# Reading the interface between a minibinder and glycopeptide resistance-associated protein R

The target is glycopeptide resistance-associated protein R from Anaerococcus. Its site spans helices, strands and loops, mixing hydrophobic patches with charged side chains and exposed backbone.

Target sequence: MKKIIIIEDDKILAEELKNLFISRDFDAVIFNDFDQSLDISYFKNFNLIILDINLPNYSGYEILTSIKDKLTTPVLILTSRNTLEDELQSFDLGADEFLTKPVSVNRLIARSKKLLNIYENFSDEIRLNNIVLETSTNKLTYKNTFVILAQNEGELLASLMKAYPNAISKDELLKQTWNTEYIDENILHVNINRLRKKLKSLGLDNFIVNVRSVGYKINIEEV

Starting minibinder, 64 residues: SREELIANHKITKKQFNKELAARRKAVKADPKDKKLQDAYYNLLDDYQQFKSQFIYAILELSKQ

Predicted complex (target, then binder):
């Protein structure tokens, strides 16, 4: 059983995260030793570290640095700090993922499973007719052919497919995928175009359409 | 083989990390330059694609 440690000073959120991971068959504990000198060797007993960089008695960046100096354990940053500088600093110090609060349960679990090298695929499919997206692996199948999506492409497509037949706004897509103050419609447009190229390679040339003044939606009339 | 796939993955991952670090440095030096931000996020997307392809390849080998 994979072991997760949660370094979060908000006790209500920490307990919610612990219960979430336990409900998904992980062993999860909350770090409680904020009042003592940090013993980095304690973290070697875990397979994943969930770290908020906003901590009362420590710089979260100092904790991240100390972990990565001594351990290879993956670190997922989950924080309310959503600036470009915080993302860049986190990755420079060796973070393996950077997520901002609030985060969807599904997104947190998917990112955690990938860092834990868990690639099982059950109950994680979204299906529209002959189109099947495996959300844990980002495998997109249309009839007898498939492509593998980048993670952001898979998350965008999942949001679009779940909204079908309704359009989903650009602002909602930005919130669901990045949820940072600096990502804008230009980066969304780039990711949509990358996704469209992969859809085209499956023969789905007009699968994602723009809805003027609203956002994007799925078009399945020709598939 | 599985061992070759893992070894090649490590080499390519190291190259991605080196290039990502360089693009982060460029963005930090000029945080308002949108072209530098776009270059960084485009490389992140390529890295995410690389990671997804590795997962697929490992799973295909485990079926044998």
């Amino acid at each position: 059983m994979k072991k997760i440690i949660i370094i979060e000073d908000d006790k209500i959120l920490a307990e919610e995260l612990k219960n979430l991971f336990i409900s998904r068959d992980f062993d999860a504990v909350i770090f409680n030793d904020f009042d003592q000198s940090l013993d980095i060797s304690y973290f070697k007993n875990f397979n994943l570290i969930i770290l908020d960089i906003n901590l009362p008695n420590y710089s979260g960046y100092e904790i991240l640095t100390s972990i990565k100096d001594k351990l290879t354990t993956p670190v997922l940053i989950l924080t309310s700090r959503n600036t470009l500088e915080d993302e860049l600093q986190s990755f420079d110090l060796g973070a393996d993922e950077f997520l901002t609060k609030p985060v969807s349960v599904n997104r947190l679990i998917a990112r955690s499973k990938k860092l834990l090298n868990i690639y099982e695929n059950f109950s994680d499919e979204i299906r529209l007719n002959n189109i099947v997206l495996e959300t844990s692996t980002n495998k997109l199948t249309y009839k007898n052919t498939f492509v593998i999506l980048a993670q952001n492409e898979g998350e965008l497509l999942a949001s679009l497919m779940k909204a079908y037949p309704n359009a989903i706004s650009k602002d909602e897509l930005l919130k669901q995928t990045w949820n940072t103050e600096y990502i804008d419609e230009n980066i969304l447009h780039v990711n949509i175009n990358r996704l469209r190229k992969k859809l085209k390679s499956l023969g789905l040339d007009n699968f994602i359409v723009n809805v003027r003044s609203v956002g994007y939606k799925i078009n399945i009339e020709e598939v | 083989s599985r061992e070759e796939l893992i070894a090649n993955h490590k080499i390519t991952k190291k190259q991605f990390n080196k290039e990502l670090a360089a693009r982060r440095k460029a963005v930090k030096a000029d945080p308002k330059d949108k072209k530098l931000q776009d270059a960084y996020y485009n490389l992140l997307d390529d890295y995410q694609q690389f990671k997804s392809q590795f997962i697929y390849a490992i799973l295909e080998l485990s079926k044998q």

The binder's first helix meets the target around L88 and D92, while its second runs past target R194 and the loop at L149 toward Y119. Residues numbered up to 64 here are the binder's, and all higher numbers are the target's. Every structure is predicted, and every outcome comes from comparing computed interfaces rather than from measurement.

## The polar centre and its flanks

Q: How does R24T/Q49M alter the way the binder recognises the target?

A: Predicted recognition worsens. In the starting design, R24 on the first helix rests against target L88 and F91 and forms a salt bridge with D92. Q49 on the second hydrogen-bonds to target K198 and the backbone of I148 and A150. Threonine lacks arginine's reach and charge, and methionine lacks the amide. Either loss could matter, but the variant cannot be placed reliably.

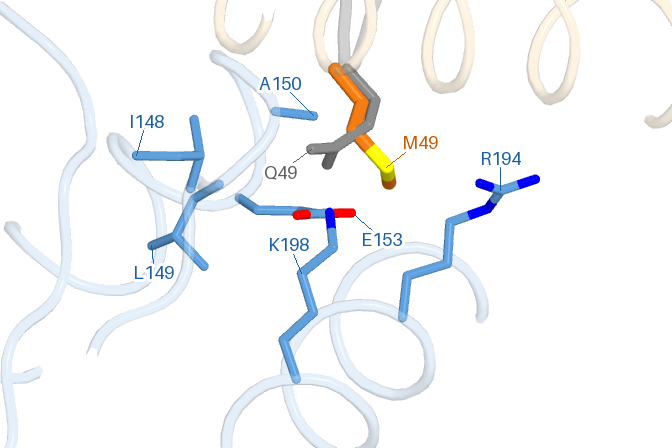
Q49M, overlaid on the earlier pose near target I148, A150 and K198, with the old side chain gray, the new one orange and target residues blue. Dashes in these pictures mark polar contacts in a single prediction; the discussion ignores those that don't recur across predictions.

Q: Does the S52W variant lose affinity for the target?

A: Yes, it is predicted to lose affinity. S52, on the second helix, hydrogen-bonds to the backbone of target L149. Tryptophan removes that hydroxyl and may be too bulky so close to the loop, although no trustworthy bound structure is available to show a clash.

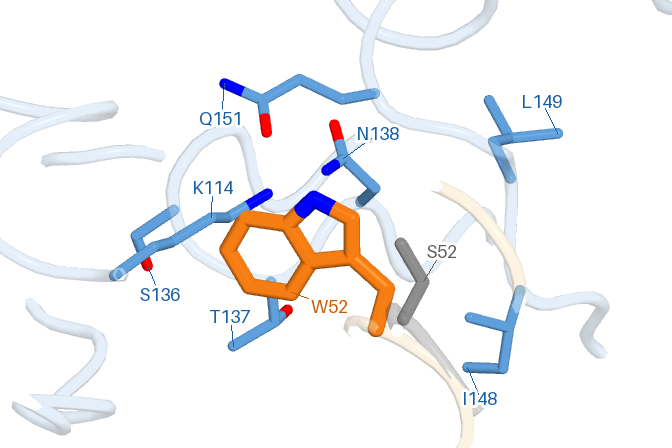
S52W, superimposed on the earlier pose beside target K114, I148 and L149.

Q: True or false: S52N would boost the binder's affinity for the target.

A: False; computed affinity goes down. Asparagine could in principle keep serine's bond to target L149, yet the binding mode becomes uncertain, so contacts offer no explanation. The starting design remains the running best.

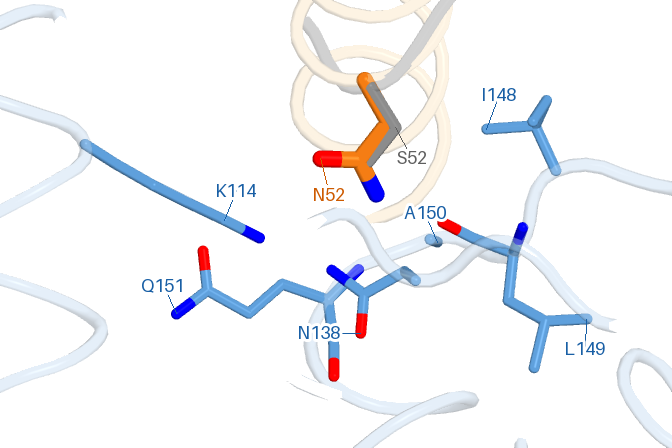
S52N, overlaid on the earlier pose near target K114, L149 and Q151.

Q: My colleague thinks the I55F variant binds more poorly than the running best. Do you agree?

A: Yes, the prediction sides with your colleague. I55, farther along the second helix, nestles against target K114 and Y119. Phenylalanine is also hydrophobic but larger and flatter. With no dependable placement, we can only suspect that this version of the binder accommodates the ring poorly.

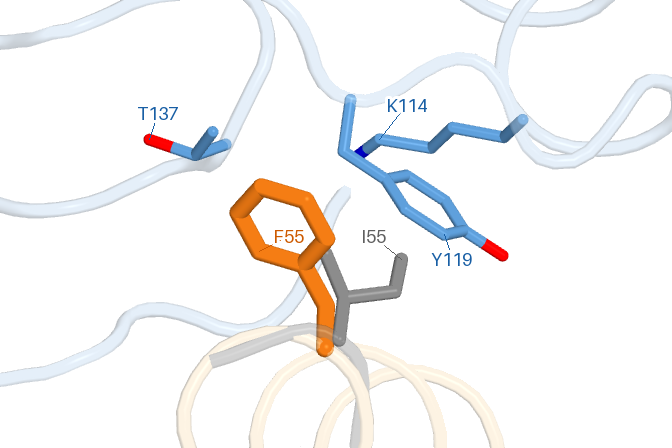
I55F, set onto the earlier pose with target K114, Y119 and T137.

Q: Does D45G/S52N give this binder better affinity than the running best has?

A: Yes, far better predicted affinity, and this pair is carried forward. D45, midway along the second helix, had a hydrogen bond to target N191 and a salt bridge to R194; G45 instead bonds to R194 through its backbone. N52 keeps the bond to target L149 and adds one to K114. Nearby, binder D38 and Y41 settle against target V190, although Y41 gives up E87 and I183.

Since S52N alone fares worse, D45G makes the difference when N52 is present. Glycine usually destabilises a helix, but removing a side chain here may let the helix sit more favorably on the target.

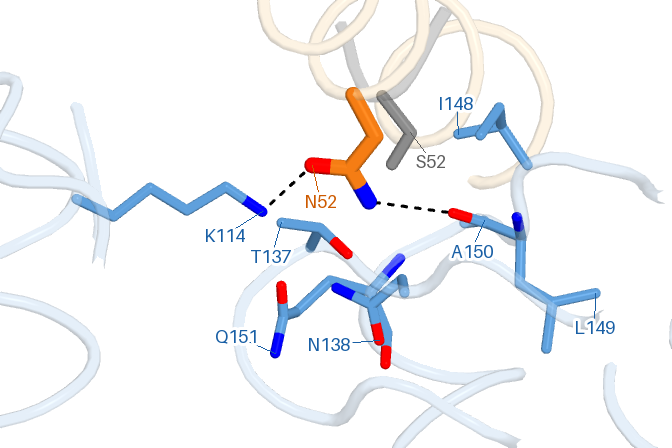
S52N among target K114, I148, L149 and Q151.

Q: How does D46W/Q48Y change recognition of the target?

A: Modelled recognition worsens sharply. Both positions are central on the second helix: D46 pairs with target R194, and Q48 lies against A150 and N152, bonding to the latter's backbone. Two large aromatics replace these polar groups, and no convincing complex emerges. Lost bonds and crowding are both plausible, and neither substitution can be singled out.

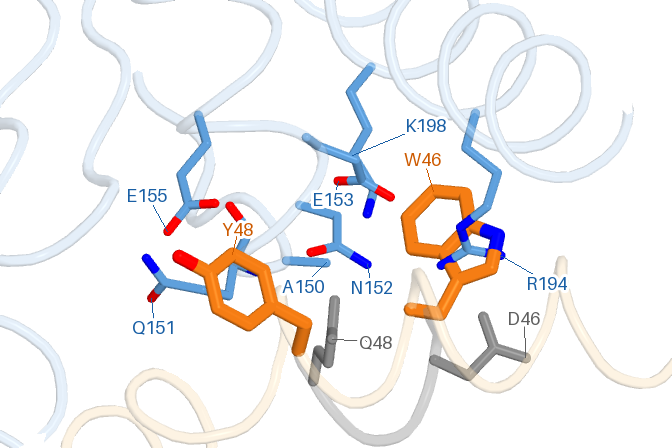
Q48Y and D46W, overlaid on the earlier pose near target A150, N152, R194 and K198.

## The L88 patch, the strands and the central loop

Q: Does the R24N variant lose affinity?

A: Yes, affinity is expected to fall. R24 stretches across target L88, F91 and D92, bonding to the F91 backbone and pairing with the charge of D92. N24 still touches L88 and hydrogen-bonds to D92, but loses F91 and the salt bridge. This single substitution suggests that arginine's length and charge suit a hydrophobic patch with an acidic rim.

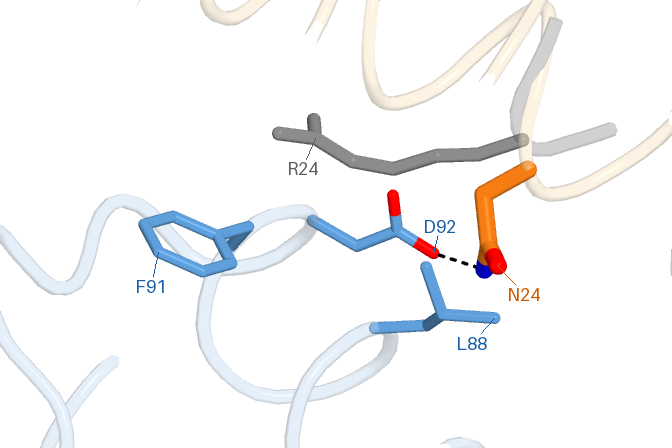
R24N facing target L88, F91 and D92.

Q: True or false: D46Q/Y56N would raise affinity.

A: False; predicted affinity drops a long way, and the binder's position becomes unclear. Glutamine removes the charge that D46 offers target R194. Asparagine removes the ring that Y56, late in the second helix, lays across target strand residues K139, F146 and I148. This step cannot separate the two costs.

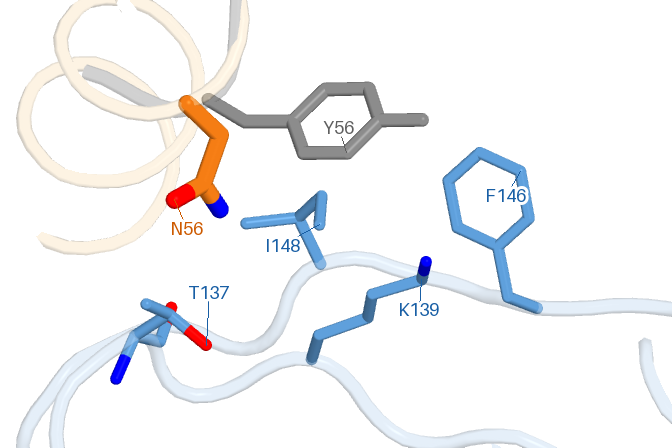
Y56N, superimposed on the earlier pose beside target K139, F146 and I148.

Q: Is it true, as my colleague thinks, that L44M/D46E/Q53H binds more poorly than the running best?

A: Yes, much more poorly in the prediction. Along the second helix, L44 only grazes target E87, D46 pairs with R194, and Q53 leans on I148. The variant has no reliable bound arrangement. Glutamate preserves the negative charge, but its extra length, or either accompanying substitution, may disturb the fit.

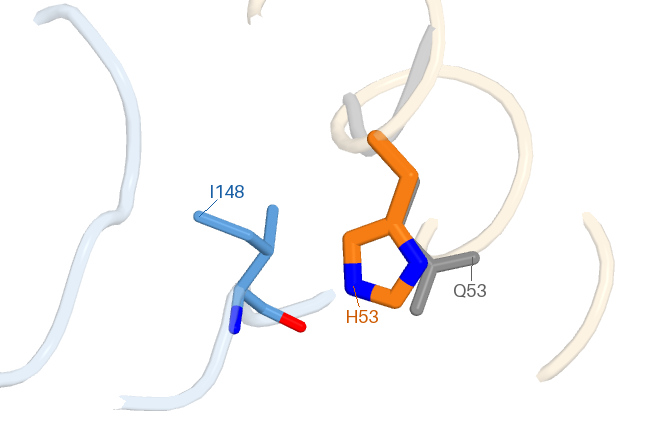
Q53H, set onto the earlier pose next to target I148.

Q: Does N52S/L59V offer better affinity than the running best?

A: No, computed affinity is poorer. Serine retains the bond to the target's L149 backbone but loses K114. Near the second helix's end, L59 rests on target Y119, whereas the shorter valine merely brushes Y119, N121 and T137. Both substitutions shorten a contacting side chain, so either may contribute.

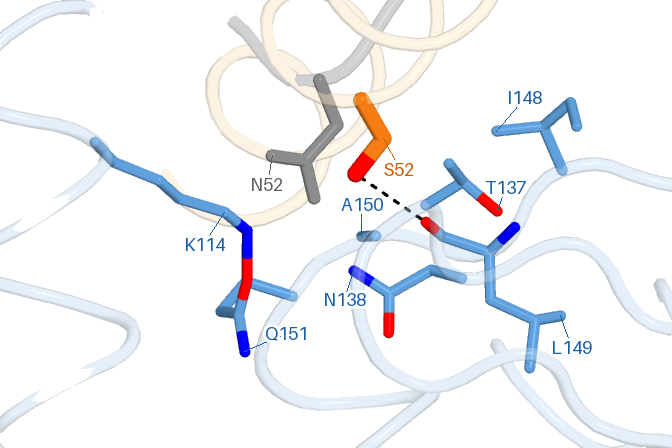
N52S near target K114, L149 and A150.

Q: What does R24H/Y40L/Q48Y do to recognition?

A: Predicted recognition becomes far worse, with no clear docking arrangement. R24 and Y40 approach target L88 from different helices, while Q48 bonds to the backbone of target N152. Histidine and leucine offer less reach, and tyrosine replaces an amide with a bulky ring. Both variants containing Q48Y fare badly, but neither isolates it.

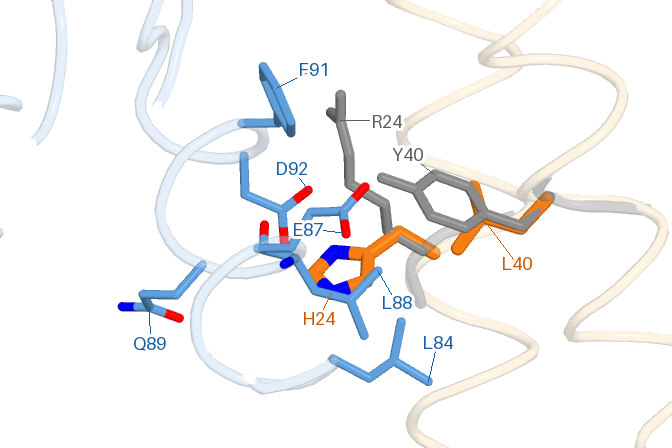
R24H and Y40L, overlaid on the earlier pose around target L88, F91 and D92.

## The Y119 loop and the acidic edge

Q: Does I55F lose affinity now that the binder carries G45 and N52?

A: No, modelled affinity is roughly preserved, and the running best stays as it is. F55 keeps the contact with target Y119 and exchanges K114 for T137, while binder K51 loses its salt bridge to target E97. The same substitution hurts the starting design, so tolerance of the ring appears to depend on the rest of the helix.

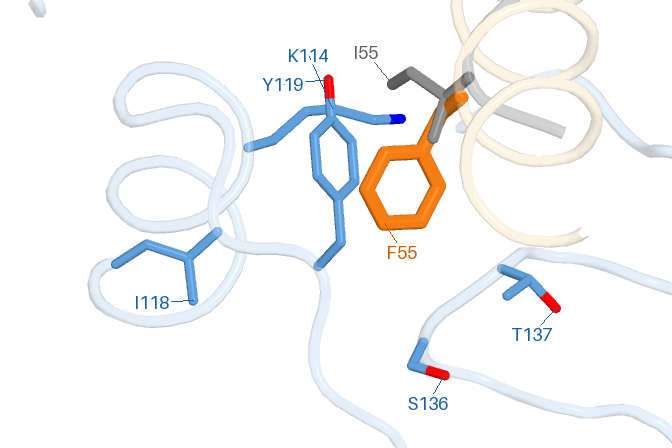
I55F beside target K114, Y119 and T137.

Q: True or false: K51E would boost affinity.

A: True, predicted affinity goes up, and E51 joins the running best. K51, on the second helix, forms a salt bridge with target E97, whereas glutamate finds no lasting partner. Binder R24 and Y41 also lose some packing. These contacts do not explain the gain; altered charge balance within the binder is one untested possibility.

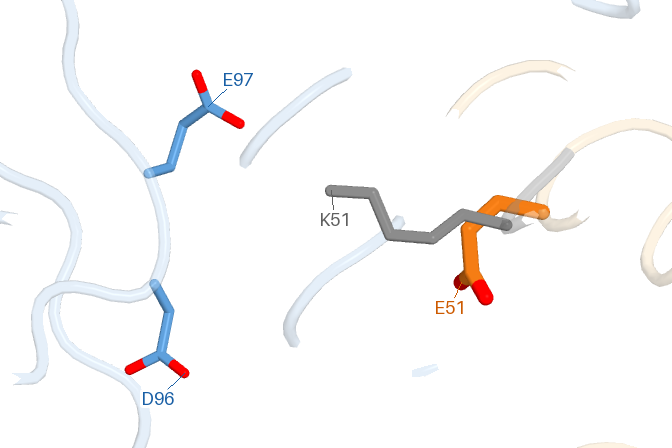
K51E with target D96 and E97.

Q: My colleague expects I58M to bind more poorly than the running best. What is your opinion?

A: The prediction agrees, by a wide margin. I58, near the end of the second helix, has no persistent contact with the target, yet flexible methionine there leaves the complex unresolved. No lost contact at this position accounts for that.

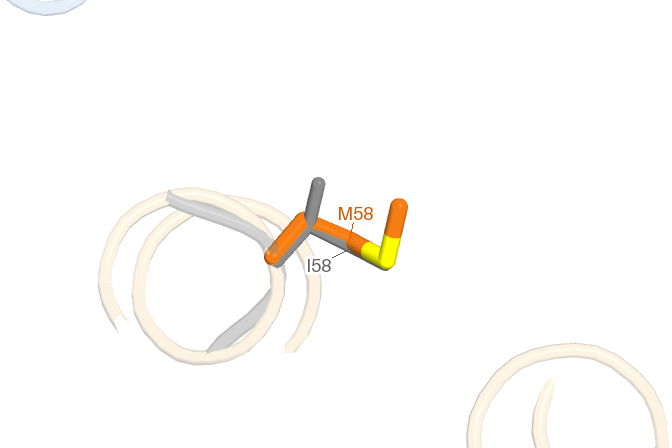
I58M, overlaid on the earlier pose, with no target residue close enough to draw.

Q: Does L44F/I55F/I58M give better affinity than the running best has?

A: Yes, computed affinity is better, and all three substitutions are kept. F44 reaches target F91, where leucine had no steady partner. F55 covers target K114 and Y119, as isoleucine did, and adds T137. M58 now lies against Y119. Binder Q48 and Y56 also gain hydrogen bonds to target N152 and K139, respectively.

Broader hydrophobic contact at two separate patches plausibly helps. Since I58M alone is very harmful and I55F alone is at best neutral, the effects seem to depend on context. L44F is never tried alone and cannot take sole credit.

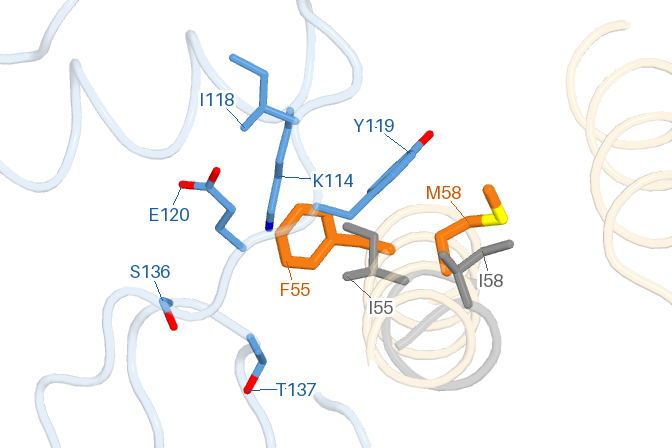
I55F and I58M around target K114, Y119 and T137.

## Along the second helix, from D184 to N152 and L88

Q: How does K34Y/Q48N alter recognition?

A: Recognition is predicted to worsen greatly. At the start of the second helix, Y34 still touches target D184 but cannot replace lysine's salt bridge. N48 keeps an amide but is one methylene shorter than glutamine; it loses the bonds to target N152 and only skims K114, A150 and Q151. Lost charge, lost reach or both could be responsible.

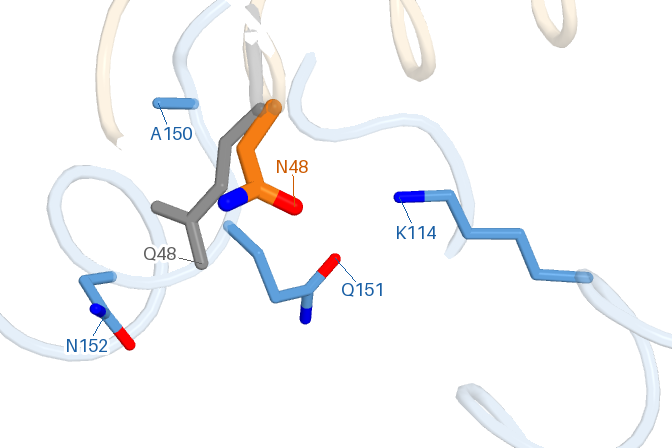
Q48N near target K114, A150, Q151 and N152.

Q: Does the Y40S variant lose affinity for the target?

A: Yes, modelled affinity is lost. Y40 presses against target L88, while the small serine makes no stable contact. Binder V27 and K28 also lose L88, and R24 loses F91, suggesting that the ring helps seat the first helix. A new salt bridge from binder K13 to target D96 does not make up the difference.

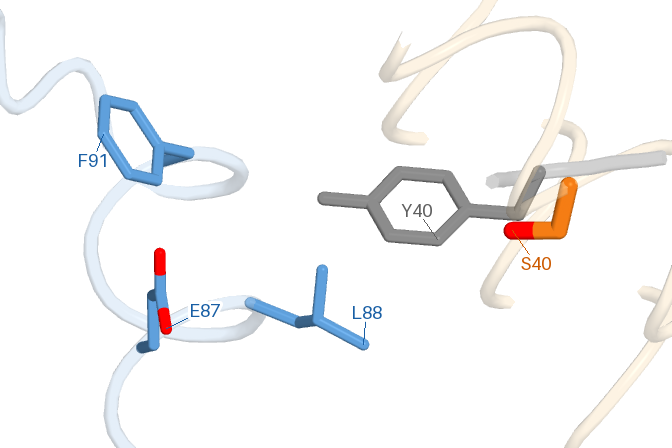
Y40S facing target E87, L88 and F91.

## The whole interface

The overall best design carries L44F/D45G/K51E/S52N/I55F/I58M. Its complex is confidently modelled, and it is predicted to bind far better than the start.

Final sequence: SREELIANHKITKKQFNKELAARRKAVKADPKDKKLQDAYYNLFGDYQQFENQFFYAMLELSKQ

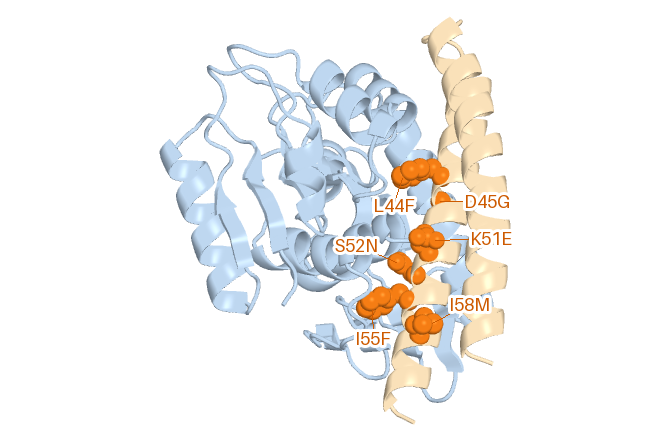
The final complex, with the target pale blue, the binder pale orange and side chains that differ from the start as orange spheres.

At the target's L88, F91 and D92 patch, the predictions favor a long, positive side chain at binder position 24 and an aromatic ring at 40; shortening either alone is harmful. They also favor hydrophobic F44 against target F91 together with F55 and M58 at the Y119 loop, best treated as a set.

In the centre, they favor glycine at 45 combined with asparagine at 52, and glutamate over lysine at 51, even at the cost of salt bridges. The best design retains charged K34 and D46 opposite target D184 and R194, the long amides of Q48 and Q49 for backbone bonding, and Q53 and aromatic Y56 over the strands, although these positions are only varied alongside others.

The predictions discourage trimming side chains around target L88, putting bulky aromatics in place of the polar residues at 46, 48 and 52, and assuming that a member of a successful combination will help by itself.